Substitutions in a nanobody directed at a DUF2199 domain-containing protein

The site on this target, a DUF2199 domain-containing protein from Mucilaginibacter, posed a mixed chemical problem. Glutamate side chains, which are costly to remove from water, lay beside aromatic and aliphatic groups, which generally favor burial. A binder had to accommodate both kinds of surface with the same few loops. The structures and outcomes described here were all computed rather than measured, and real binding may differ.

Target sequence: MGAFNILKTEIPCINCNKLFPVEIQFKFGFKRQLKYQLYEKIIRTDGEDKGKGDIGAPNLPAVNVYGIAENAVCPYCSFFNPEEFDIRVEYDVLKKVNVMKDYQRYLSGNEGNYYEI

Starting nanobody (VHH) sequence: DVQLVESGGGLVHPGGSLRLSCAASGRTFSIRVMGWFRQAPGKDREFVAAIRWRMGRTYYADSVQGRFTISRDNDKNSVYLQMNSLKPEDTAVYYCAAAVRNLLHFPPDEFDYWGRGTQVTVSS

Co-folded model of the target and the binder:
């Protein structure tokens, strides 16, 4: 099982528009399966050696972080929603989540984990 | 358990094409990602392509982008790899793999089930 963090949030179903809970996996900051909600600040190591460094430089002004949902099935209408997300992070604060718009931006570097806006 | 059986390998001249197939059987309802890996003699197994089973988005290694196409047939629980413009560097044993959870990225150690592989040889 790879090391990643989890963002717990709600998204509107594209079929029925009801909000439903999702858990979105991402790699940014200290990746030790930490659980976050929106508006929380990304936790980072203070120089401790865990065999791997943190993902992304601290306090970048704006980035999109690649997110993948474990399950995006609407519990109300059973519709299979999109599973890939842009997680907006600003100065290490998780600001918002949108359905991914441009997967190609993630191919340009950073192992596909994020890109700077 | 999930069982994966590859087919379609063979010998082809450079510039040629092959189509690999991978049939999944068993508890296939649990599959979230299917992919192809390859291993040349003396080298590590490397990622070739993957497809997310429910949403259908595809992913490719840089070395095959634009030449290979992964696709699926959900009714047959099968995934395919169309390989065009083949080069001698594509010579390898090709393995089908399946994961029973969505993966953030596609390292081989995150895949749960593997086929036995099918040989692809690209030679003059």
């Amino acid at each position: 099982m790879g090391a990643f963090n989890i963002l717990k949030t709600e998204i509107p179903c594209i079929n029925c528009n009801k909000l439903f809970p999702v858990e979105i996996q991402f790699k940014f900051g200290f990746k030790r399966q930490l659980k976050y909600q929106l508006y929380e600040k990304i936790i980072r190591t203070d120089g401790e050696d865990k065999g791997k460094g943190d993902i992304g430089a601290p306090n970048l002004p704006a980035v999109n972080v690649y997110g993948i949902a474990e399950n995006a099935v609407c519990p109300y209408c059973s519709f299979f929603n999109p599973e890939e997300f842009d997680i907006r992070v600003e100065y290490d604060v998780l600001k918002k989540v949108n359905v991914m718009k441009d997967y190609q931006r993630y191919l340009s570097g950073n192992e596909g984990n994020y890109y700077e806006i | 358990d999930v069982q994966l059986v590859e087919s379609g390998g063979g010998l082809v001249h450079p510039g040629g094409s092959l189509r690999l197939s991978c049939a999944a059987s068993g508890r296939t309802f649990s599959i979230r990602v299917m992919g192809w890996f390859r291993q040349a003699p003396g080298k590590d197994r490397e990622f070739v392509a993957a497809i997310r089973w429910r949403m259908g988005r595809t992913y490719y290694a840089d070395s095959v982008q634009g030449r290979f196409t992964i696709s699926r047939d959900n009714d047959k629980n099968s995934v395919y790899l169309q390989m065009n413009s083949l080069k001698p560097e594509d010579t390898a044993v090709y393995y089908c793999a399946a994961a029973v959870r969505n993966l953030l990225h596609f390292p081989p150690d995150e895949f749960d089930y593997w086929g036995r592989g099918t040989q692809v040889t690209v030679s003059s």

Residues were numbered sequentially along each chain, without an antibody numbering scheme. Each variant was made from the best design available at that point, called the template.

Variant 1. The substitution L104F was made in CDR3, where binder Leu104 lay against target Phe4, Gln25, Phe26, Lys27, Tyr66 and Ile68. The prediction marked L104F as probably binding far more tightly than the starting design. Phe104 kept the same neighbors, and its backbone formed a hydrogen bond to target Tyr66. In CDR2, binder Arg54 gained a hydrogen bond to target Asn71, and binder Met55 shifted from target Glu83 toward Phe80 and Asn81. The broader, flat ring probably filled this partly aromatic pocket better than a branched leucine did. This variant became the template.

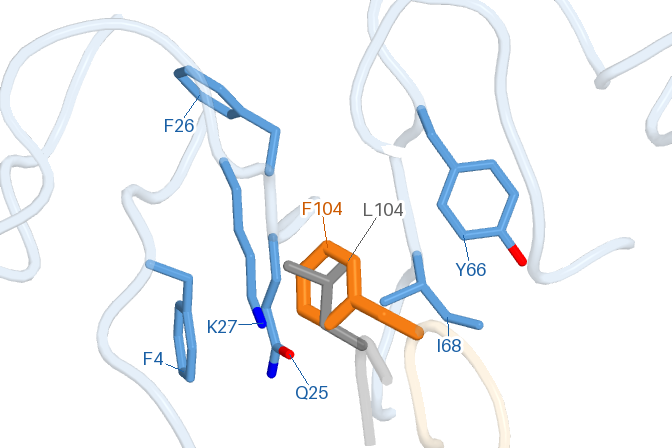
Binder substitution L104F, with the old side chain in gray, the new one in orange, and target Phe4, Gln25, Phe26, Lys27, Tyr66 and Ile68 in blue. These views use one predicted model apiece and draw its polar contacts as dashes; the text goes by what most predictions agree on, which may be fewer bonds.

Variant 2. N102R and F106Y were combined in CDR3. Binder Asn102 rested on target Ile68 and formed hydrogen bonds with Glu83, the Ala69 backbone and, through its own backbone, Glu70. Binder Phe106 only grazed target Tyr103. When these substitutions were introduced, predicted binding became much looser, and the template was kept. The nanobody could not be placed reliably on the target. Arginine may have been too long for the polar niche occupied by asparagine, although its effect could not be separated from that of the tyrosine.

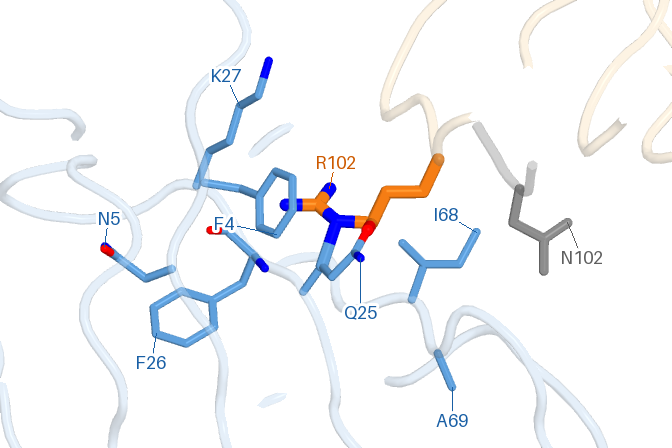
Binder substitution N102R, shown with target Phe4, Gln25, Lys27, Ile68 and Ala69.

Variant 3. F104P replaced the CDR3 phenylalanine that sat among target Phe4, Gln25, Phe26, Lys27, Tyr66 and Ile68. The F104P variant was predicted to bind the target much worse and was discarded. Pro104 touched only target Tyr66 and no longer made the backbone hydrogen bond to it. Proline probably left most of the pocket empty, and its constrained backbone may also have distorted the loop.

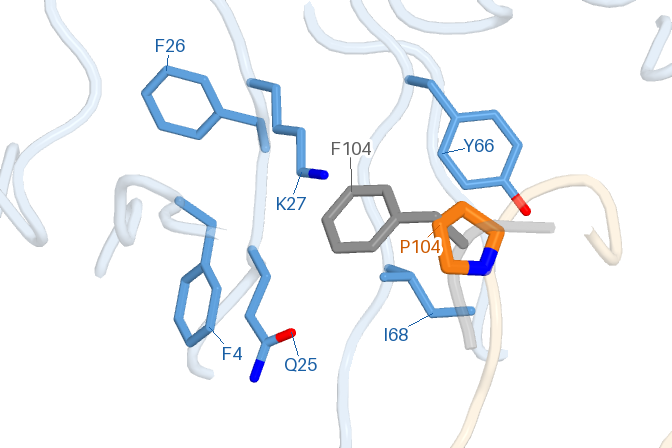
Binder substitution F104P, shown with target Phe4, Phe26, Tyr66 and Ile68.

Variant 4. N102Q added a methylene group to the CDR3 asparagine that contacted target Ile68, Ala69, Glu70 and Glu83. The calculation indicated that N102Q probably bound more loosely than the template, which was retained. Gln102 preserved the hydrogen bonds and added packing against target Glu70. However, binder Arg32 lost its hydrogen bond to the target Glu70 backbone and its salt bridge with Glu83, while binder Arg54 lost its bond to target Asn71. The longer amide appeared to keep its own contacts at the expense of its neighbors.

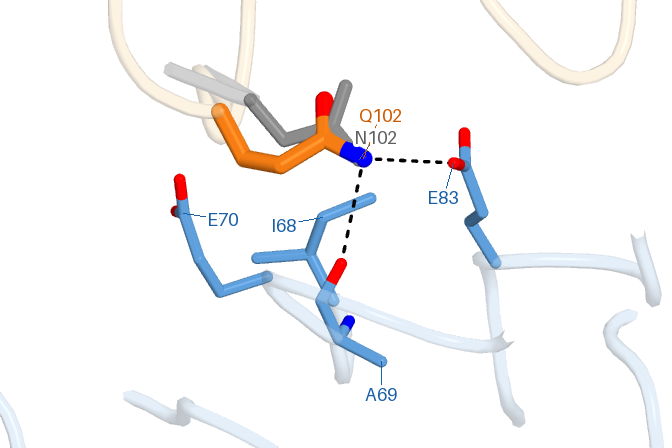
Binder substitution N102Q, shown with target Ile68, Ala69, Glu70 and Glu83.

Variant 5. R54H in CDR2 was paired with E110W in CDR3. Binder Arg54 hydrogen-bonded to target Asn71 and lay against Phe80, while binder Glu110 touched target Met1 and bonded to its backbone. With R54H and E110W introduced, much weaker binding was predicted, so neither was carried forward. No dependable model of the complex emerged. Histidine lacks the reach and usually the charge of arginine, and tryptophan puts a bulky ring in place of a carboxylate, so either could have been responsible.

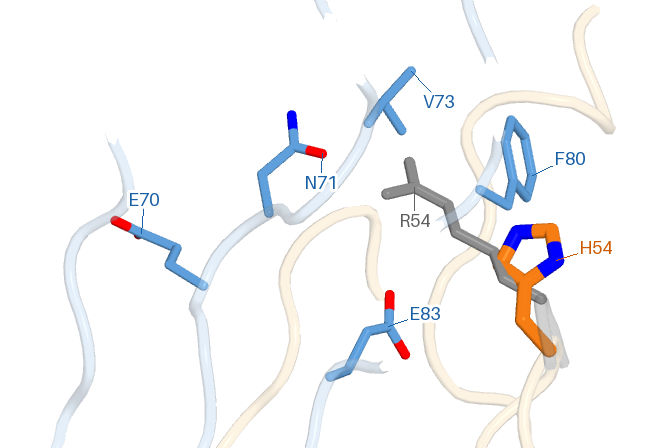
Binder substitution R54H, shown with target Glu70, Asn71, Val73, Phe80 and Glu83.

Variant 6. R32A in CDR1 was combined with Y59N in CDR2. Binder Arg32 formed salt bridges with target Glu70 and Glu83 and bonded to the Glu70 backbone. Binder Tyr59 hydrogen-bonded to target Glu84 and leaned on Tyr103. This variant was expected to bind the target far worse, and the template stood. Its position on the target was too uncertain for contacts to be assigned. Both substitutions shortened side chains that had reached target glutamates, which plausibly left the acidic surface poorly compensated.

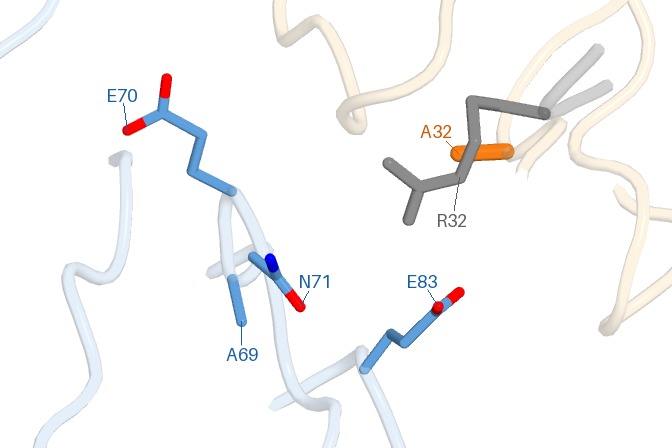
Binder substitution R32A, shown with target Ala69, Glu70, Asn71 and Glu83.

Variant 7. R54I alone replaced the CDR2 arginine that contacted target Asn71 and Phe80. In the prediction, R54I probably bound far more loosely than the template, and it was set aside. Ile54 still lay against target Phe80 but could not hydrogen-bond to Asn71, and binder Arg32 lost its bonds to target Glu70 and Glu83. Nonpolar contact thus seemed insufficient here, and the charged tip of arginine may have helped to organize the surrounding polar network.

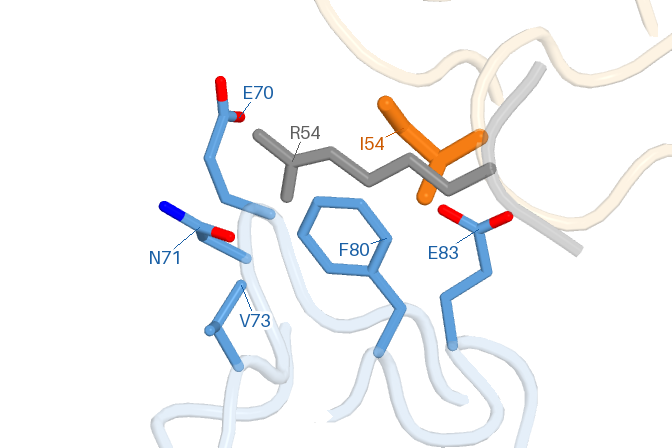
Binder substitution R54I, shown with target Glu70, Asn71, Phe80 and Glu83.

Variant 8. L103I and H105W flanked binder Phe104 in CDR3. Binder Leu103 made only marginal contact with target Met1 and Ile68. Binder His105 lay against target Tyr66, Tyr103 and Gly112, with hydrogen bonds to Tyr103 and the Gly112 backbone. When the pair was introduced, predicted binding became tighter, and both substitutions joined L104F in the template. Ile103 merely brushed target Ile68. Trp105 gave up the hydrogen bond to target Tyr103 but kept the other histidine contacts and extended to target Tyr106 and Leu107. Binder Arg54 gained a salt bridge with target Glu83 and binder Arg57 engaged target Met100, although the backbone bond from binder Phe104 to target Tyr66 disappeared. The indole, which combines a large nonpolar face with a hydrogen-bond donor, offered a plausible explanation, but neither substitution was tested alone.

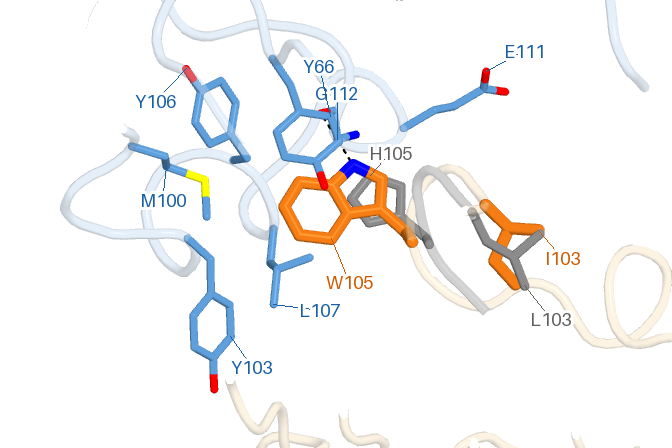
Binder substitutions H105W and L103I, shown with target Tyr66, Tyr103, Tyr106, Leu107 and Gly112.

Variant 9. M55S in CDR2 accompanied R101G in CDR3. Binder Met55 lay across target Phe80, Asn81 and Pro82, whereas binder Arg101 scarcely reached target Glu70. The resulting variant was predicted to bind the target much worse and was not retained. Ser55 instead touched and hydrogen-bonded to target Glu83, and Gly101 made no persistent contact. Binder Arg32 lost its salt bridge with target Glu70, and binder Arg54 its bond to target Asn71. Lost methionine packing, reduced positive charge and a more flexible CDR3 could each have contributed.

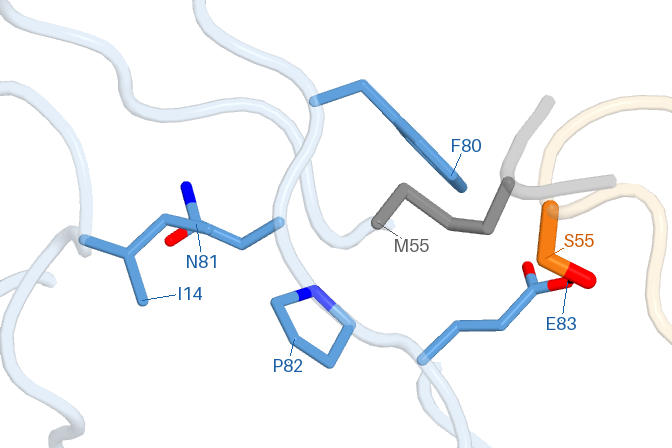
Binder substitution M55S, shown with target Ile14, Phe80, Asn81, Pro82 and Glu83.

Variant 10. R57W replaced a CDR2 arginine that rested on target Met100 and hydrogen-bonded to its backbone. The calculation marked R57W as probably far weaker in binding than the template, which remained unchanged. Trp57 lost these interactions and only skimmed target Glu84, while binder Met55 parted from target Phe80. The rigid indole apparently could not reach the backbone site available to a flexible arginine, and it found little else to cover.

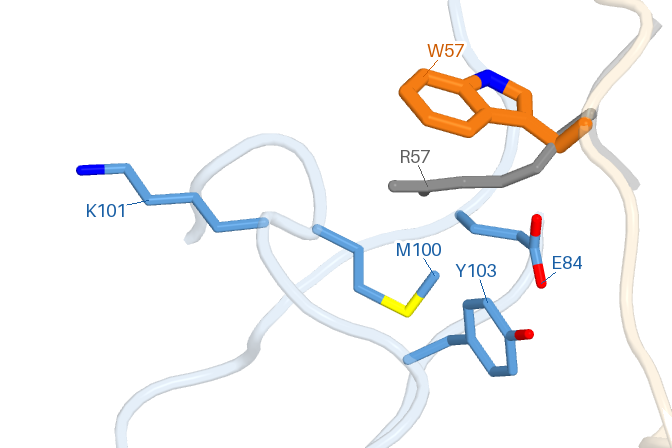
Binder substitution R57W, shown with target Glu84, Met100, Lys101 and Tyr103.

Variant 11. N102Q was combined with W105N in CDR3. Binder Asn102 contacted target Ile68, Ala69, Glu70 and Glu83, and binder Trp105 covered target Tyr66, Tyr103, Tyr106, Leu107 and Gly112. Introducing both gave much looser computed binding, and the template was kept. Gln102 lacked the bond to the target Ala69 backbone, and Asn105 made only a glancing contact with target Glu111. Binder Arg57 also left target Met100. Loss of the indole surface probably added to the penalty seen earlier with N102Q alone.

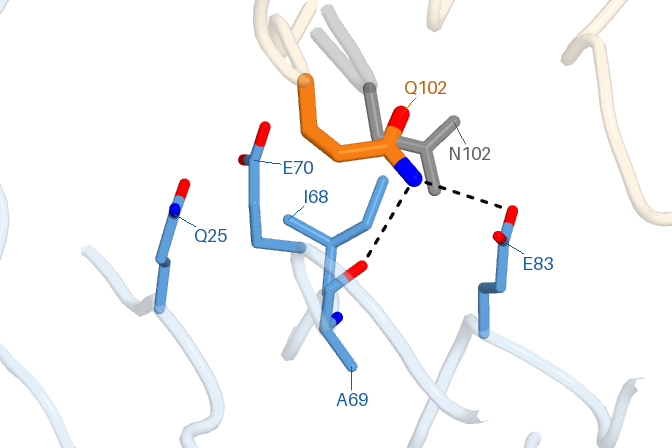
Binder substitution N102Q, shown with target Gln25, Ile68, Ala69, Glu70 and Glu83.

Variant 12. F104L restored the original CDR3 leucine where phenylalanine contacted target Phe4, Gln25, Phe26, Lys27, Tyr66 and Ile68. The F104L variant was predicted to bind the target far worse, so phenylalanine stayed. Leu104 touched the same residues, but binder Arg32 lost its salt bridge with target Glu70 and binder Arg54 its bond to target Asn71. Together with variant 1, this suggested that the shape filling the pocket mattered and also influenced how the other loops were seated.

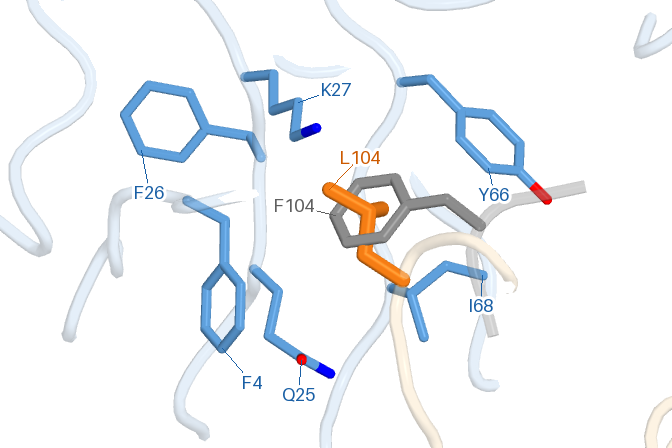
Binder substitution F104L, shown with target Phe4, Gln25, Phe26, Lys27, Tyr66 and Ile68.

Variant 13. R52I and R54I were made together in CDR2. Binder Arg52 hydrogen-bonded to target Tyr66 and formed a salt bridge with Glu84. Binder Arg54 contacted target Asn71 and Phe80 and paired with Glu83. The prediction indicated that this variant probably bound far more loosely than the template, and it was dropped. No bound arrangement could be assigned with confidence. Removing positive partners from adjacent target glutamates was a likely cause, but R54I alone had already been unfavorable, so the share due to R52I remained unknown.

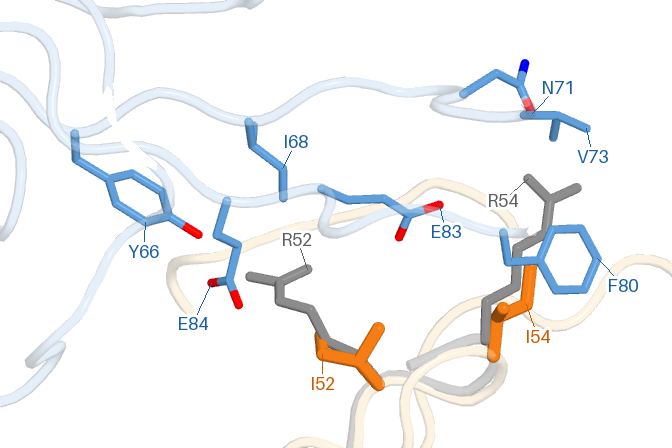
Binder substitutions R54I and R52I, superimposed on the template's pose and shown with target Tyr66, Asn71, Phe80, Glu83 and Glu84.

Variant 14. R101N altered a CDR3 arginine that had only slight contact with target Glu70. When R101N was introduced, predicted binding became much weaker, and the template was retained. Asn101 touched target Glu70 just as lightly, so the direct contacts did not explain the result. Elsewhere, binder Arg32 lost its salt bridge with target Glu70, and binder Arg57 lost its hold on target Met100. Binder Arg101 may have acted through longer-range attraction to the acidic surface or by supporting the loop conformation.

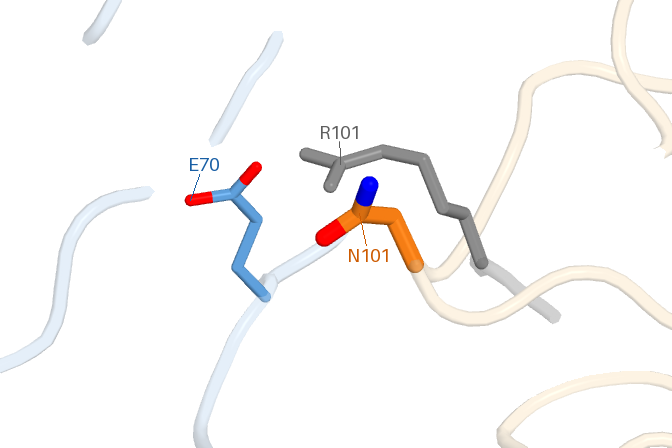
Binder substitution R101N, shown with target Glu70.

Variant 15. R54W in CDR2 was paired with N102K in CDR3. Binder Arg54 contacted target Asn71 and Phe80, binder Asn102 contacted target Ile68, Ala69 and Glu70, and both bonded to target Glu83. This variant was expected to bind the target much worse and was not adopted. Its placement on the target was unresolved. The larger side chains may have disrupted the network around target Glu83, even though lysine restored the net charge lost with arginine.

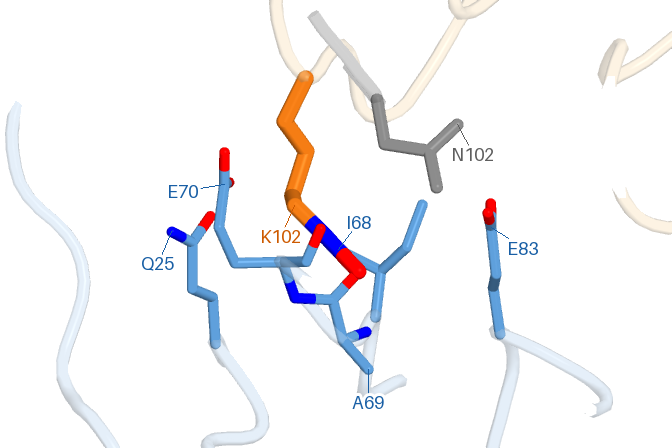
Binder substitution N102K, shown with target Gln25, Ile68, Ala69, Glu70 and Glu83.

The best design overall was variant 8, which carried L103I, L104F and H105W. It was predicted to bind far better than the starting nanobody, and its interface was modeled with confidence.

Final nanobody sequence: DVQLVESGGGLVHPGGSLRLSCAASGRTFSIRVMGWFRQAPGKDREFVAAIRWRMGRTYYADSVQGRFTISRDNDKNSVYLQMNSLKPEDTAVYYCAAAVRNIFWFPPDEFDYWGRGTQVTVSS

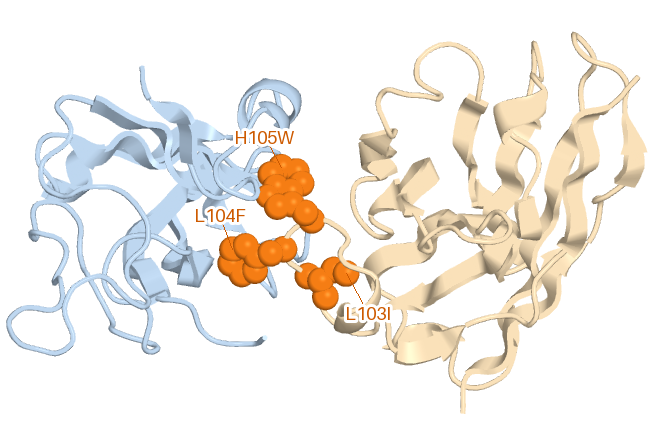
The final complex, with the target in pale blue, the binder in pale orange, and the side chains changed by L103I, L104F and H105W as orange spheres.

Taken together, the predictions favored a binder that set aromatic CDR3 residues beside an arginine-rich polar surface. The clearest preference was for phenylalanine at binder position 104, in the pocket lined by target Phe4, Phe26, Tyr66 and Ile68. Tryptophan at binder position 105 covered target Tyr103, Tyr106 and Leu107 and was favored in combination with binder Ile103. Binder position 102 was best served by the short amide of asparagine, bonded to target Glu83 and the Ala69 backbone.

In the favored model, binder Arg32, Arg52 and Arg54 supplied the positive partners for the acidic cluster of target Glu70, Glu83 and Glu84. Binder Met55 lay along target Phe80 to Pro82, binder Tyr59 bridged target Glu84 and Tyr103, and binder Arg57 reached the target Met100 backbone. Single substitutions supported keeping arginine at binder positions 54, 57 and 101, whereas positions 32, 52, 55 and 59 were changed only in pairs. The predictions disfavored leucine or proline in the phenylalanine pocket, a longer side chain at binder position 102, and every tested exchange of an arginine for an uncharged residue, even where that arginine had made little direct contact with the target.